The target is a prophage protein from Lactococcus lactis. The site addressed here is a largely helical surface on which small and hydrophobic side chains lie among charged ones, and the binder is a nanobody (VHH) of 117 residues.

Target sequence: MNEEKFNRIKRMFLKRLADNFWYDGQWKFSHTLKKNHQLAREQRSRVTQALRRCVTSEIFPTANILKMLPDYFTAEELSDIAEARIVQEERLREEKRQHMKILGTVRSAKRQRLTNLMIEPKTEVTLPNGNAAEFISKTDGGNFIFKEIKNYTTHLLTEQEARWIVEGK

Starting nanobody sequence: QVQLQESGGGLVQPGGSLRLSCAASGSITSNNIVGWYRQAPGKQREPVAISLSPDRLSYAEPVKGRFTISRDNAQNKVYLQMNSLKPEDTAVYYCWLIDDDKRTKSWGQGTQVTVSS

Folding the sequences together gives this model.
Amino acid sequence: MNEEKFNRIKRMFLKRLADNFWYDGQWKFSHTLKKNHQLAREQRSRVTQALRRCVTSEIFPTANILKMLPDYFTAEELSDIAEARIVQEERLREEKRQHMKILGTVRSAKRQRLTNLMIEPKTEVTLPNGNAAEFISKTDGGNFIFKEIKNYTTHLLTEQEARWIVEGK
Amino acid sequence: QVQLQESGGGLVQPGGSLRLSCAASGSITSNNIVGWYRQAPGKQREPVAISLSPDRLSYAEPVKGRFTISRDNAQNKVYLQMNSLKPEDTAVYYCWLIDDDKRTKSWGQGTQVTVSS
């Protein structure tokens, strides 16, 4: 599945949820599921929570959630959604794997407790995965945000991790 | 990953019937999504029928009322009953299965259906 098709399926899915569940300026998942599908309260709560995550995080539903929805989708759309979920889960797993490689590399560096790390805005670095990234900002919690220049992946690093990337070789 | 093998295709006259069968090498559970696709010469593969669960079925518009998907999870089989066949139903028919827990999609090798006078 190519990127353009994946994004079309995502837009179709999110639009279909809005068409069927957005009323009076708010999401009506629980009300609509009760009215149209008469789910038991516990099941209705689970589906409502799952759909809320779908719209807030732009993720595809599990097969167990999809089968509980009223008939809002064609056979082609159902098949597309199910396939797109597999693709999305593989992308998320790969992103997690790449993030863990970066953390593993940084943790092998010796930790120093000398001074707080200061990084100039827009400093460009090379991450341990070989990708170029730009320093964005430091959080109030003392972590450092980097964003990959090419694919825009955001990395939240500890001071020790950021120090290794900026100061260490 | 489940292996799938279709059977039951063949040559049939317009108005005739065929029943396609799909044997799975592993268990089919009520949480698996199963279905049938078809591909006519020179066209993209298109969905025909999908079973989200034994009780939640969906059909492509051209086949509604003529085709019925079913499954026998005890025998690990999926069926497509095709009635009132038309020349435009001529295609290679593929069985497919999604295991959402294992994040896999499996395809069969296909069975030819030809509807001709």
């Amino acid at each position: 599945m190519n990127e353009e098709k994946f994004n079309r399926i995502k837009r179709m899915f999110l639009k279909r949820l809005a068409d069927n569940f957005w009323y009076d300026g708010q999401w009506k998942f629980s009300h609509t599921l009760k009215k149209n599908h008469q789910l038991a309260r516990e099941q209705r709560s689970r589906v409502t929570q799952a759909l809320r995550r779908c719209v807030t995080s732009e993720i595809f539903p599990t097969a167990n959630i999809l089968k509980m929805l009223p008939d809002y989708f064609t056979a082609e759309e159902l098949s597309d959604i199910a396939e797109a979920r597999i693709v999305q889960e593989e992308r998320l797993r790969e992103e997690k794997r790449q993030h863990m490689k970066i953390l593993g590399t940084v943790r092998s560096a010796k930790r120093q407790r000398l001074t707080n790390l200061m990084i100039e805005p827009k400093t460009e670095v090379t991450l341990p995965n070989g990708n170029a990234a730009e320093f964005i900002s430091k959080t109030d919690g003392g972590n450092f945000i980097f964003k990959e220049i090419k694919n825009y992946t955001t990395h939240l690093l500890t001071e020790q991790e950021a120090r290794w990337i900026v100061e260490g070789k | 990953q489940v292996q799938l093998q279709e059977s039951g295709g063949g040559l049939v006259q317009p108005g005739g019937s065929l029943r396609l069968s799909c044997a799975a090498s592993g268990s089919i559970t009520s949480n698996n999504i199963v279905g049938w696709y078809r591909q006519a010469p020179g066209k993209q593969r298109e969905p025909v029928a999908i079973s989200l669960s034994p009780d939640r079925l969906s059909y492509a518009e051209p086949v509604k009322g003529r085709f019925t998907i079913s499954r026998d999870n005890a025998q690990n089989k999926v069926y497509l009953q095709m009635n009132s066949l038309k020349p435009e139903d001529t295609a290679v028919y593929y069985c497919w299965l999604i295991d959402d827990d294992k994040r896999t999609k499996s395809w069969g090798q296909g069975t030819q259906v030809t509807v001709s006078s």

Residues are numbered sequentially along each chain, without an antibody numbering scheme. In the starting model, the nanobody's CDR1 loop lies by target Ala63 and Lys67, CDR2 covers the region from target Leu66 to Ser79, and CDR3 runs along the helix bearing target Ala82, Glu83, Arg85 and Ile86. The framework also takes part, with binder Tyr37 hydrogen-bonded to target Ser79 and binder Pro47 resting against target Glu76.

All structures and binding effects described here come from computation rather than measurement. Each step alters the baseline, meaning the best design so far, and is compared with it.

## Step 1: position 56

The first substitution is arginine 56 to valine, in CDR2. The arginine lies against target Lys67 and hydrogen-bonds to the backbone of target Lys67 and Leu69. Compared with the baseline, the variant is predicted to bind better, and it becomes the new baseline.

Val56 gives up those hydrogen bonds and rests on target Pro70. A compact hydrophobic group probably suits the proline ring, and it has less freedom to lose on binding than a long, flexible arginine.

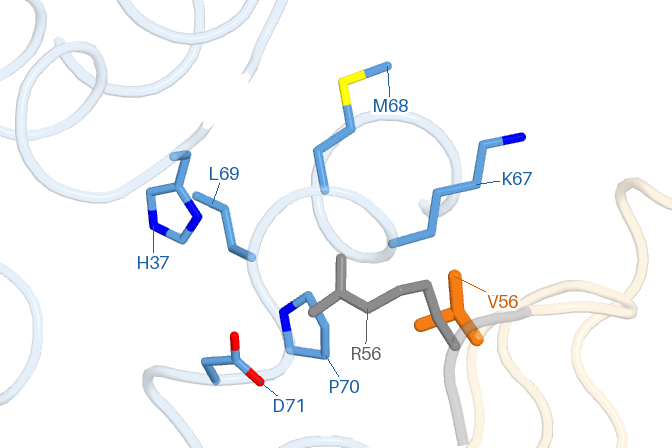
Arginine 56 to valine near target Lys67, Leu69 and Pro70, with the old side chain in gray, the new one in orange and target residues in blue. These views use one predicted model apiece and draw its polar contacts as dashes; some don't hold up in repeat predictions, and the text doesn't count them.

## Step 2: position 52

Leucine 52 to glutamine alters a CDR2 residue that nestles against target Leu66, Lys67 and Leu78. The variant is predicted to engage the target far less strongly than the baseline does, so the leucine stays.

No reliable binding arrangement emerges, which leaves the new contacts unknown. A likely explanation is that a polar amide is a poor partner for target leucines and the hydrocarbon stem of a lysine.

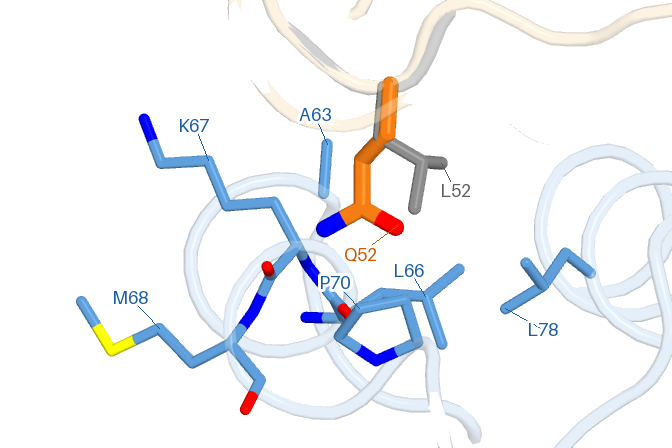
Leucine 52 to glutamine, laid onto the baseline pose beside target Leu66, Lys67 and Leu78.

## Step 3: positions 50 and 100

This step combines isoleucine 50 to leucine in CDR2 with aspartate 100 to glycine in CDR3. The isoleucine touches target Ala75, Leu78 and Ser79. The aspartate sits against target Ala63, hydrogen-bonds to its backbone and forms a salt bridge with target Arg85. Carrying both substitutions, the binder is severely impaired in predicted binding, and neither is kept.

Leu50 retains the same partners, whereas Gly100 makes no lasting contact. Binder Trp96 gains a hydrogen bond to target Glu83 and binder Arg103 a salt bridge to target Glu89, but binder Tyr37 no longer packs against target Ser79. Removing the side chain at position 100 is the more obvious suspect, although the two substitutions cannot be separated.

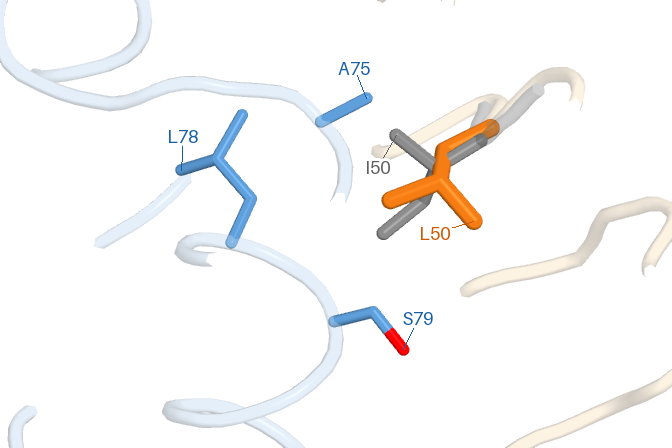
Isoleucine 50 to leucine, with target Ala75, Leu78 and Ser79.

## Step 4: position 52

Leucine 52 to arginine returns to the CDR2 contact with target Leu66, Lys67 and Leu78. By prediction, the substitution leaves the binder holding the target much less tightly, and the baseline stands.

The variant cannot be placed on the target with confidence. As with glutamine, the probable cost is a polar group on a hydrophobic patch, and a positive charge near target Lys67 may add to it.

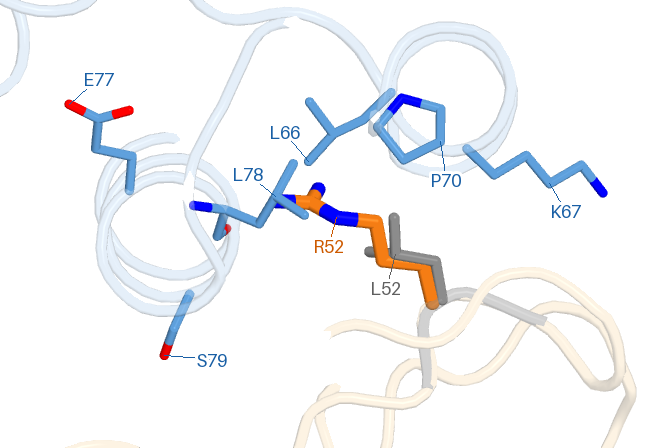
Leucine 52 to arginine, laid onto the baseline pose near target Leu66, Lys67, Pro70 and Leu78.

## Step 5: position 98

In CDR3, isoleucine 98 to phenylalanine changes a side chain that rests on target Ala82 and Ile86. The computed effect on binding is strongly unfavorable, so the isoleucine remains.

The model gives no dependable picture of this complex. The space against the target helix may fit a branched aliphatic group but be too tight for a broad, rigid ring.

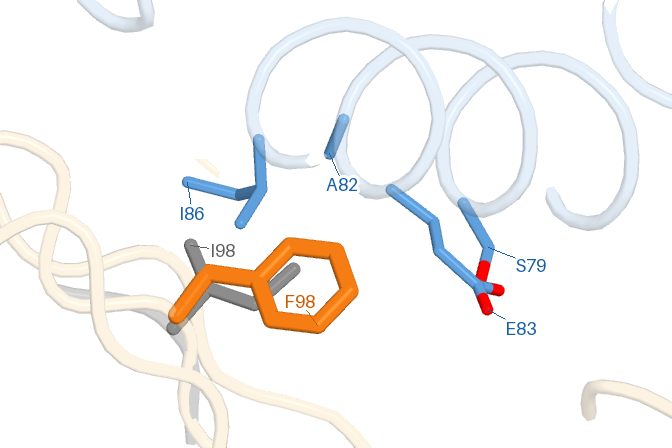
Isoleucine 98 to phenylalanine, with target Ser79, Ala82, Glu83 and Ile86.

## Step 6: position 58

Serine 58 to glutamate replaces a small CDR2 residue in contact with target Ala75. Set against the baseline, predicted binding is worse, and the serine is retained.

Glu58 reaches further, touching target Pro70 and Leu78 as well as Ala75, but its carboxylate comes close to target Asp71. Binder Tyr37 also loses its packing against target Ser79. Repulsion between the negative charges plausibly outweighs the added contact.

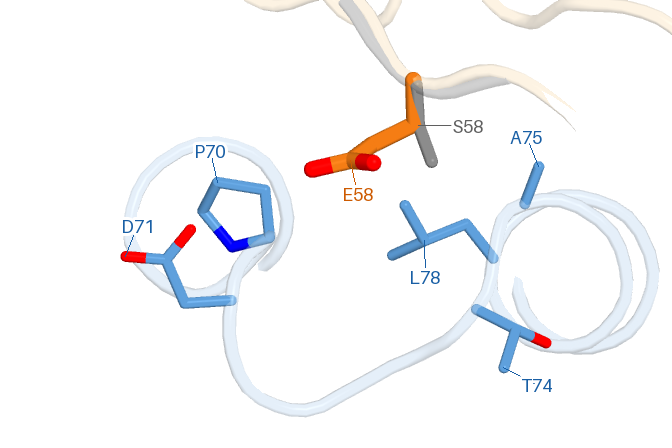
Serine 58 to glutamate, with target Pro70, Asp71, Ala75 and Leu78.

## Step 7: positions 52 and 58

Leucine 52 to glutamine is now paired with serine 58 to threonine. The leucine meets target Leu66, Lys67 and Leu78, and the serine meets target Ala75. The double variant is expected to engage the target far more weakly than the baseline, and it is set aside.

Its position on the target is uncertain. Glutamine 52 alone has a similar effect in step 2 and could account for the loss, so little can be learned about the threonine.

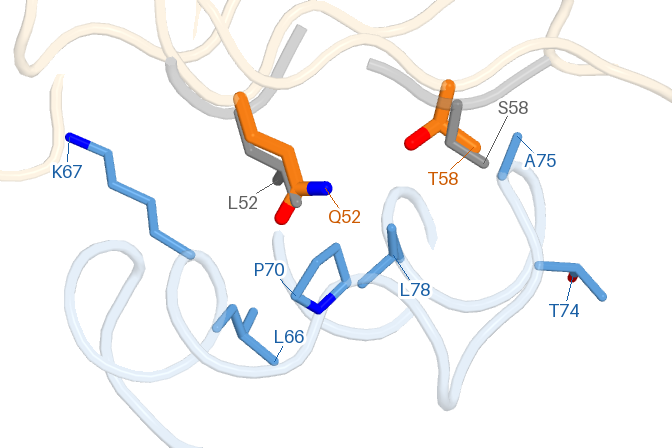
Leucine 52 to glutamine and serine 58 to threonine, with target Leu66, Lys67, Ala75 and Leu78.

## Step 8: position 59

Tyrosine 59 to phenylalanine removes a hydroxyl from a CDR2 residue that only grazes target Ala75. With this substitution, the binder is essentially unchanged in modelled binding, and the baseline keeps its tyrosine.

Phe59 makes the same marginal contact, which suggests that the hydroxyl contributes little to the interface.

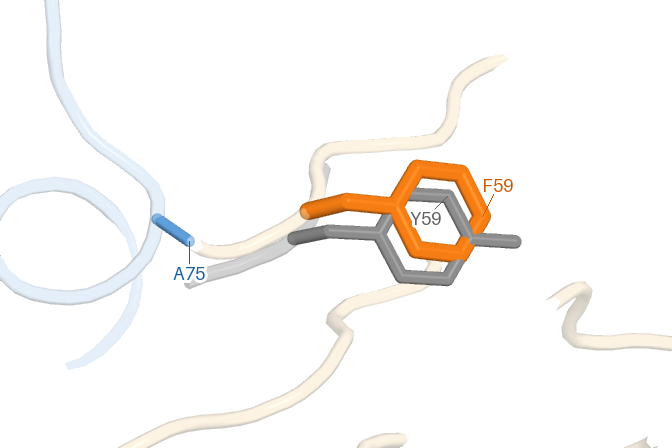
Tyrosine 59 to phenylalanine, beside target Ala75.

## Step 9: position 31

Asparagine 31 to leucine alters a CDR1 residue that, in the current baseline, brushes target Ala63, Asn64 and Lys67. The substitution is predicted to leave the binder much more loosely bound, and it is not adopted.

Leu31 still touches target Ala63 and Asn64 lightly, and so small a change in contacts does not explain the result. The asparagine may help to shape the loop or suit its polar surroundings.

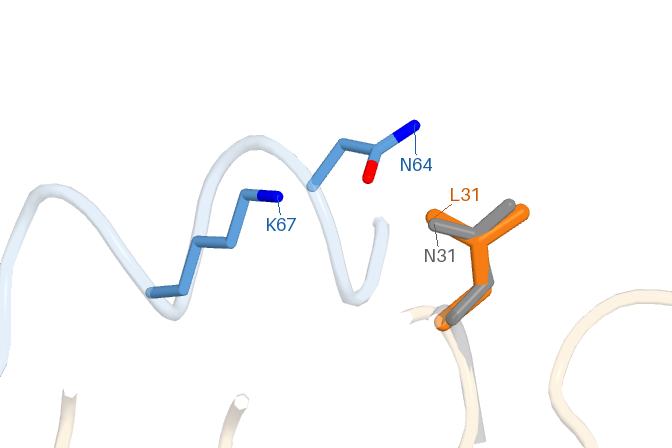
Asparagine 31 to leucine, with target Asn64 and Lys67.

## Step 10: position 105

Lysine 105 to serine shortens a CDR3 side chain that lies against target Glu83 and forms a salt bridge with it. The predicted effect on binding is favorable, and the serine joins Val56 in the baseline.

Ser105 hydrogen-bonds to target Glu83. Binder Trp96 now does so too, and it also packs against target Ala82 and Glu83. The smaller residue seems to let the tryptophan settle onto the helix, more than repaying the lost salt bridge.

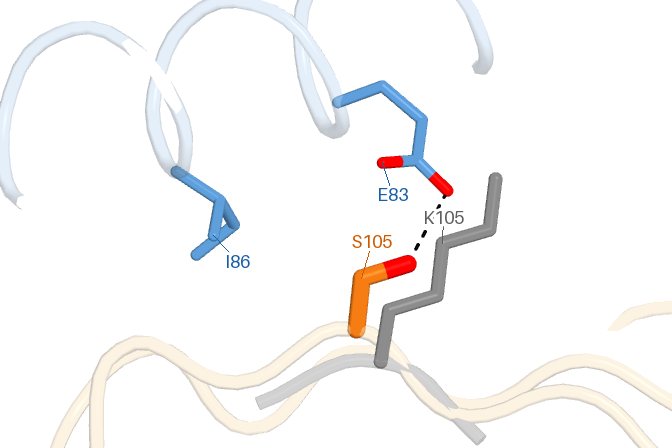
Lysine 105 to serine, with target Glu83 and Ile86.

## Step 11: positions 33 and 100

Isoleucine 33 to phenylalanine in CDR1 accompanies aspartate 100 to asparagine in CDR3. Both original residues touch target Ala63, and the aspartate also hydrogen-bonds to its backbone and pairs with the charge of target Arg85. Relative to the baseline, computed binding is better, and both substitutions are carried forward.

Phe33 spans target Ala63, Leu66, Lys67 and Ala82. Asn100 loses the backbone bond but stays against Ala63, and it exchanges the salt bridge for a hydrogen bond to Arg85. Target Lys67 gains a backbone hydrogen bond involving binder Ser30 and contact with binder Ser53. Binder Arg103 reaches target Ile86, while binder Leu52 parts from target Leu78.

The ring probably fills space left empty by the isoleucine, while the amide preserves a polar link that glycine could not make. Because they arrive together, neither can take sole credit.

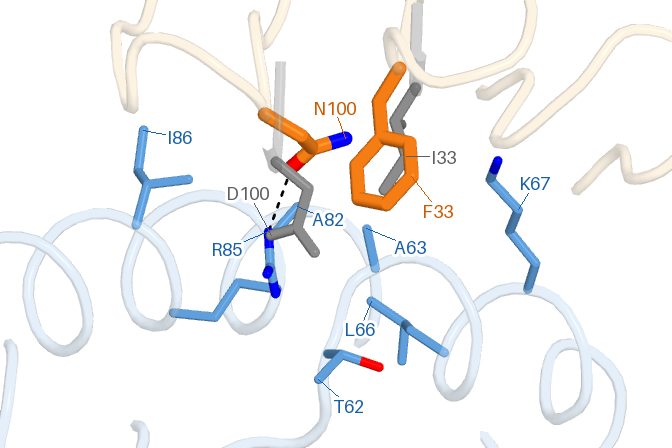
Isoleucine 33 to phenylalanine and aspartate 100 to asparagine, with target Ala63, Leu66, Lys67, Ala82 and Arg85.

## Step 12: position 33

Phenylalanine 33 to methionine puts a flexible chain in place of the ring covering target Ala63, Leu66, Lys67 and Ala82. In the prediction, this variant engages the target far less strongly than the baseline, so the phenylalanine stays.

Met33 touches only target Ala82. Binder Ser30 and Ser53 lose their hold on target Lys67, and binder Ile98 leaves target Ala82. Contact returns between binder Leu52 and target Leu78, and binder Arg103 forms a salt bridge with target Glu89, but these apparently do not compensate. The breadth and rigidity of the ring seem to matter beyond its hydrophobicity.

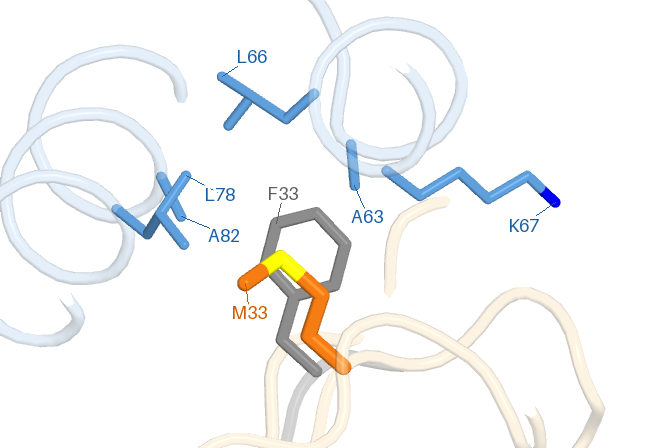
Phenylalanine 33 to methionine, with target Ala63, Leu66, Lys67, Leu78 and Ala82.

## Step 13: position 98

Isoleucine 98 to tyrosine changes a CDR3 residue that now contacts target Ala82, Glu83 and Ile86. Carrying the tyrosine, the binder is greatly impaired in predicted binding, and the baseline is unchanged.

There is no trustworthy pose from which to read contacts. Since phenylalanine behaves similarly in step 5, aromatic bulk is a likelier cause than the hydroxyl.

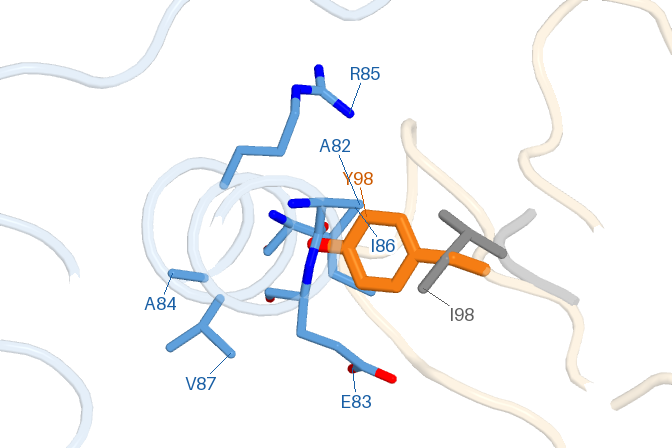
Isoleucine 98 to tyrosine, laid onto the baseline pose near target Ala82, Glu83, Arg85 and Ile86.

## Step 14: position 30

Serine 30 to proline alters a CDR1 residue linked to target Lys67 by a backbone hydrogen bond. The substitution is expected to leave the binder holding the target about as tightly as before, and the serine is kept.

Pro30 only skims target Lys67, and binder Ile98 loses contact with target Ala82. The hydrogen bond may be worth little, or a stiffer loop may offset its loss.

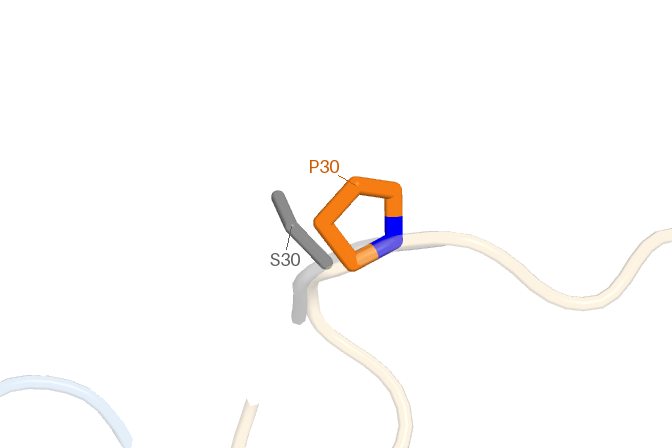
Serine 30 to proline, with no target residue near enough to be drawn.

## Step 15: positions 50 and 103

This step joins isoleucine 50 to tyrosine in CDR2 with arginine 103 to asparagine in CDR3. The isoleucine sits on target Ala75 and Ser79. The arginine extends along target Ile86, Glu89, Glu90 and Arg93, forming a salt bridge with Glu90 while lying near the like charge of Arg93. The computed effect on binding is strongly unfavorable, and neither substitution is retained.

The complex cannot be modelled with confidence. Tyrosine may crowd the target helix, and asparagine lacks the reach and charge of arginine, but either or both could be responsible.

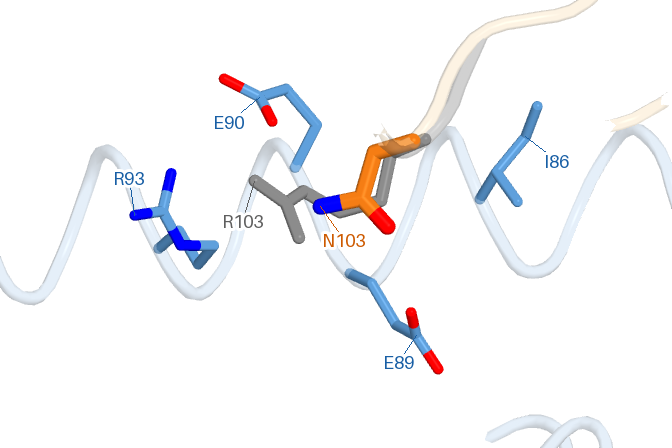
Arginine 103 to asparagine, laid onto the baseline pose beside target Ile86, Glu89, Glu90 and Arg93.

## The resulting design and the target's preferences

The best design is the baseline established in step 11. It carries isoleucine 33 to phenylalanine, arginine 56 to valine, aspartate 100 to asparagine and lysine 105 to serine. Its interface is modelled with confidence, and its predicted binding is far better than that of the starting nanobody.

Final sequence: QVQLQESGGGLVQPGGSLRLSCAASGSITSNNFVGWYRQAPGKQREPVAISLSPDVLSYAEPVKGRFTISRDNAQNKVYLQMNSLKPEDTAVYYCWLIDNDKRTSSWGQGTQVTVSS

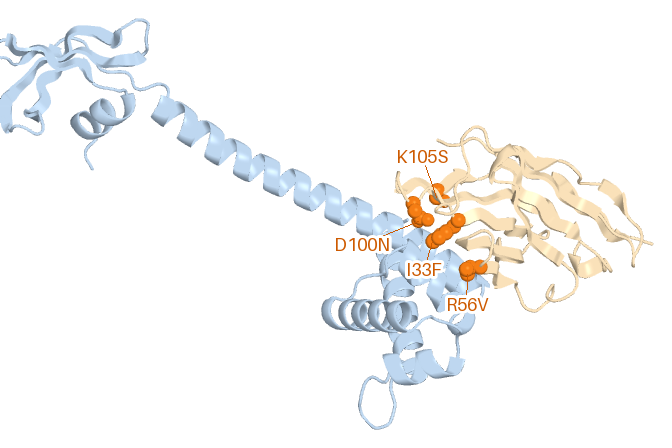
The whole final complex, with the target in pale blue, the binder in pale orange and the side chains that differ from the start as orange spheres.

The predictions favor a hydrophobic center whose side chains match the local shape. On the binder, this means phenylalanine at 33 over target Ala63, Leu66, Lys67 and Ala82, leucine at 52 against target Leu66 and Lys67, a compact valine at 56 by target Pro70, and isoleucine at 98 against target Ala82 and Ile86.

Around this center, they favor small polar residues: serine at 105, which appears to let binder Trp96 engage target Glu83, serine at 58 and asparagine at 31. The preferred design also has Asn100 facing target Arg85, Ile50 on target Ala75 and Ser79, and Arg103 paired with target Glu90, although these positions are varied only in combination. Binder positions 30 and 59 tolerate the substitutions tried.

The predictions argue against polar or charged residues at 52, aromatic rings at 98, methionine at 33, leucine at 31 and a negative charge at 58 near target Asp71. With less certainty, they also discourage removing the side chain at 100, enlarging the one at 50 or shortening the one at 103.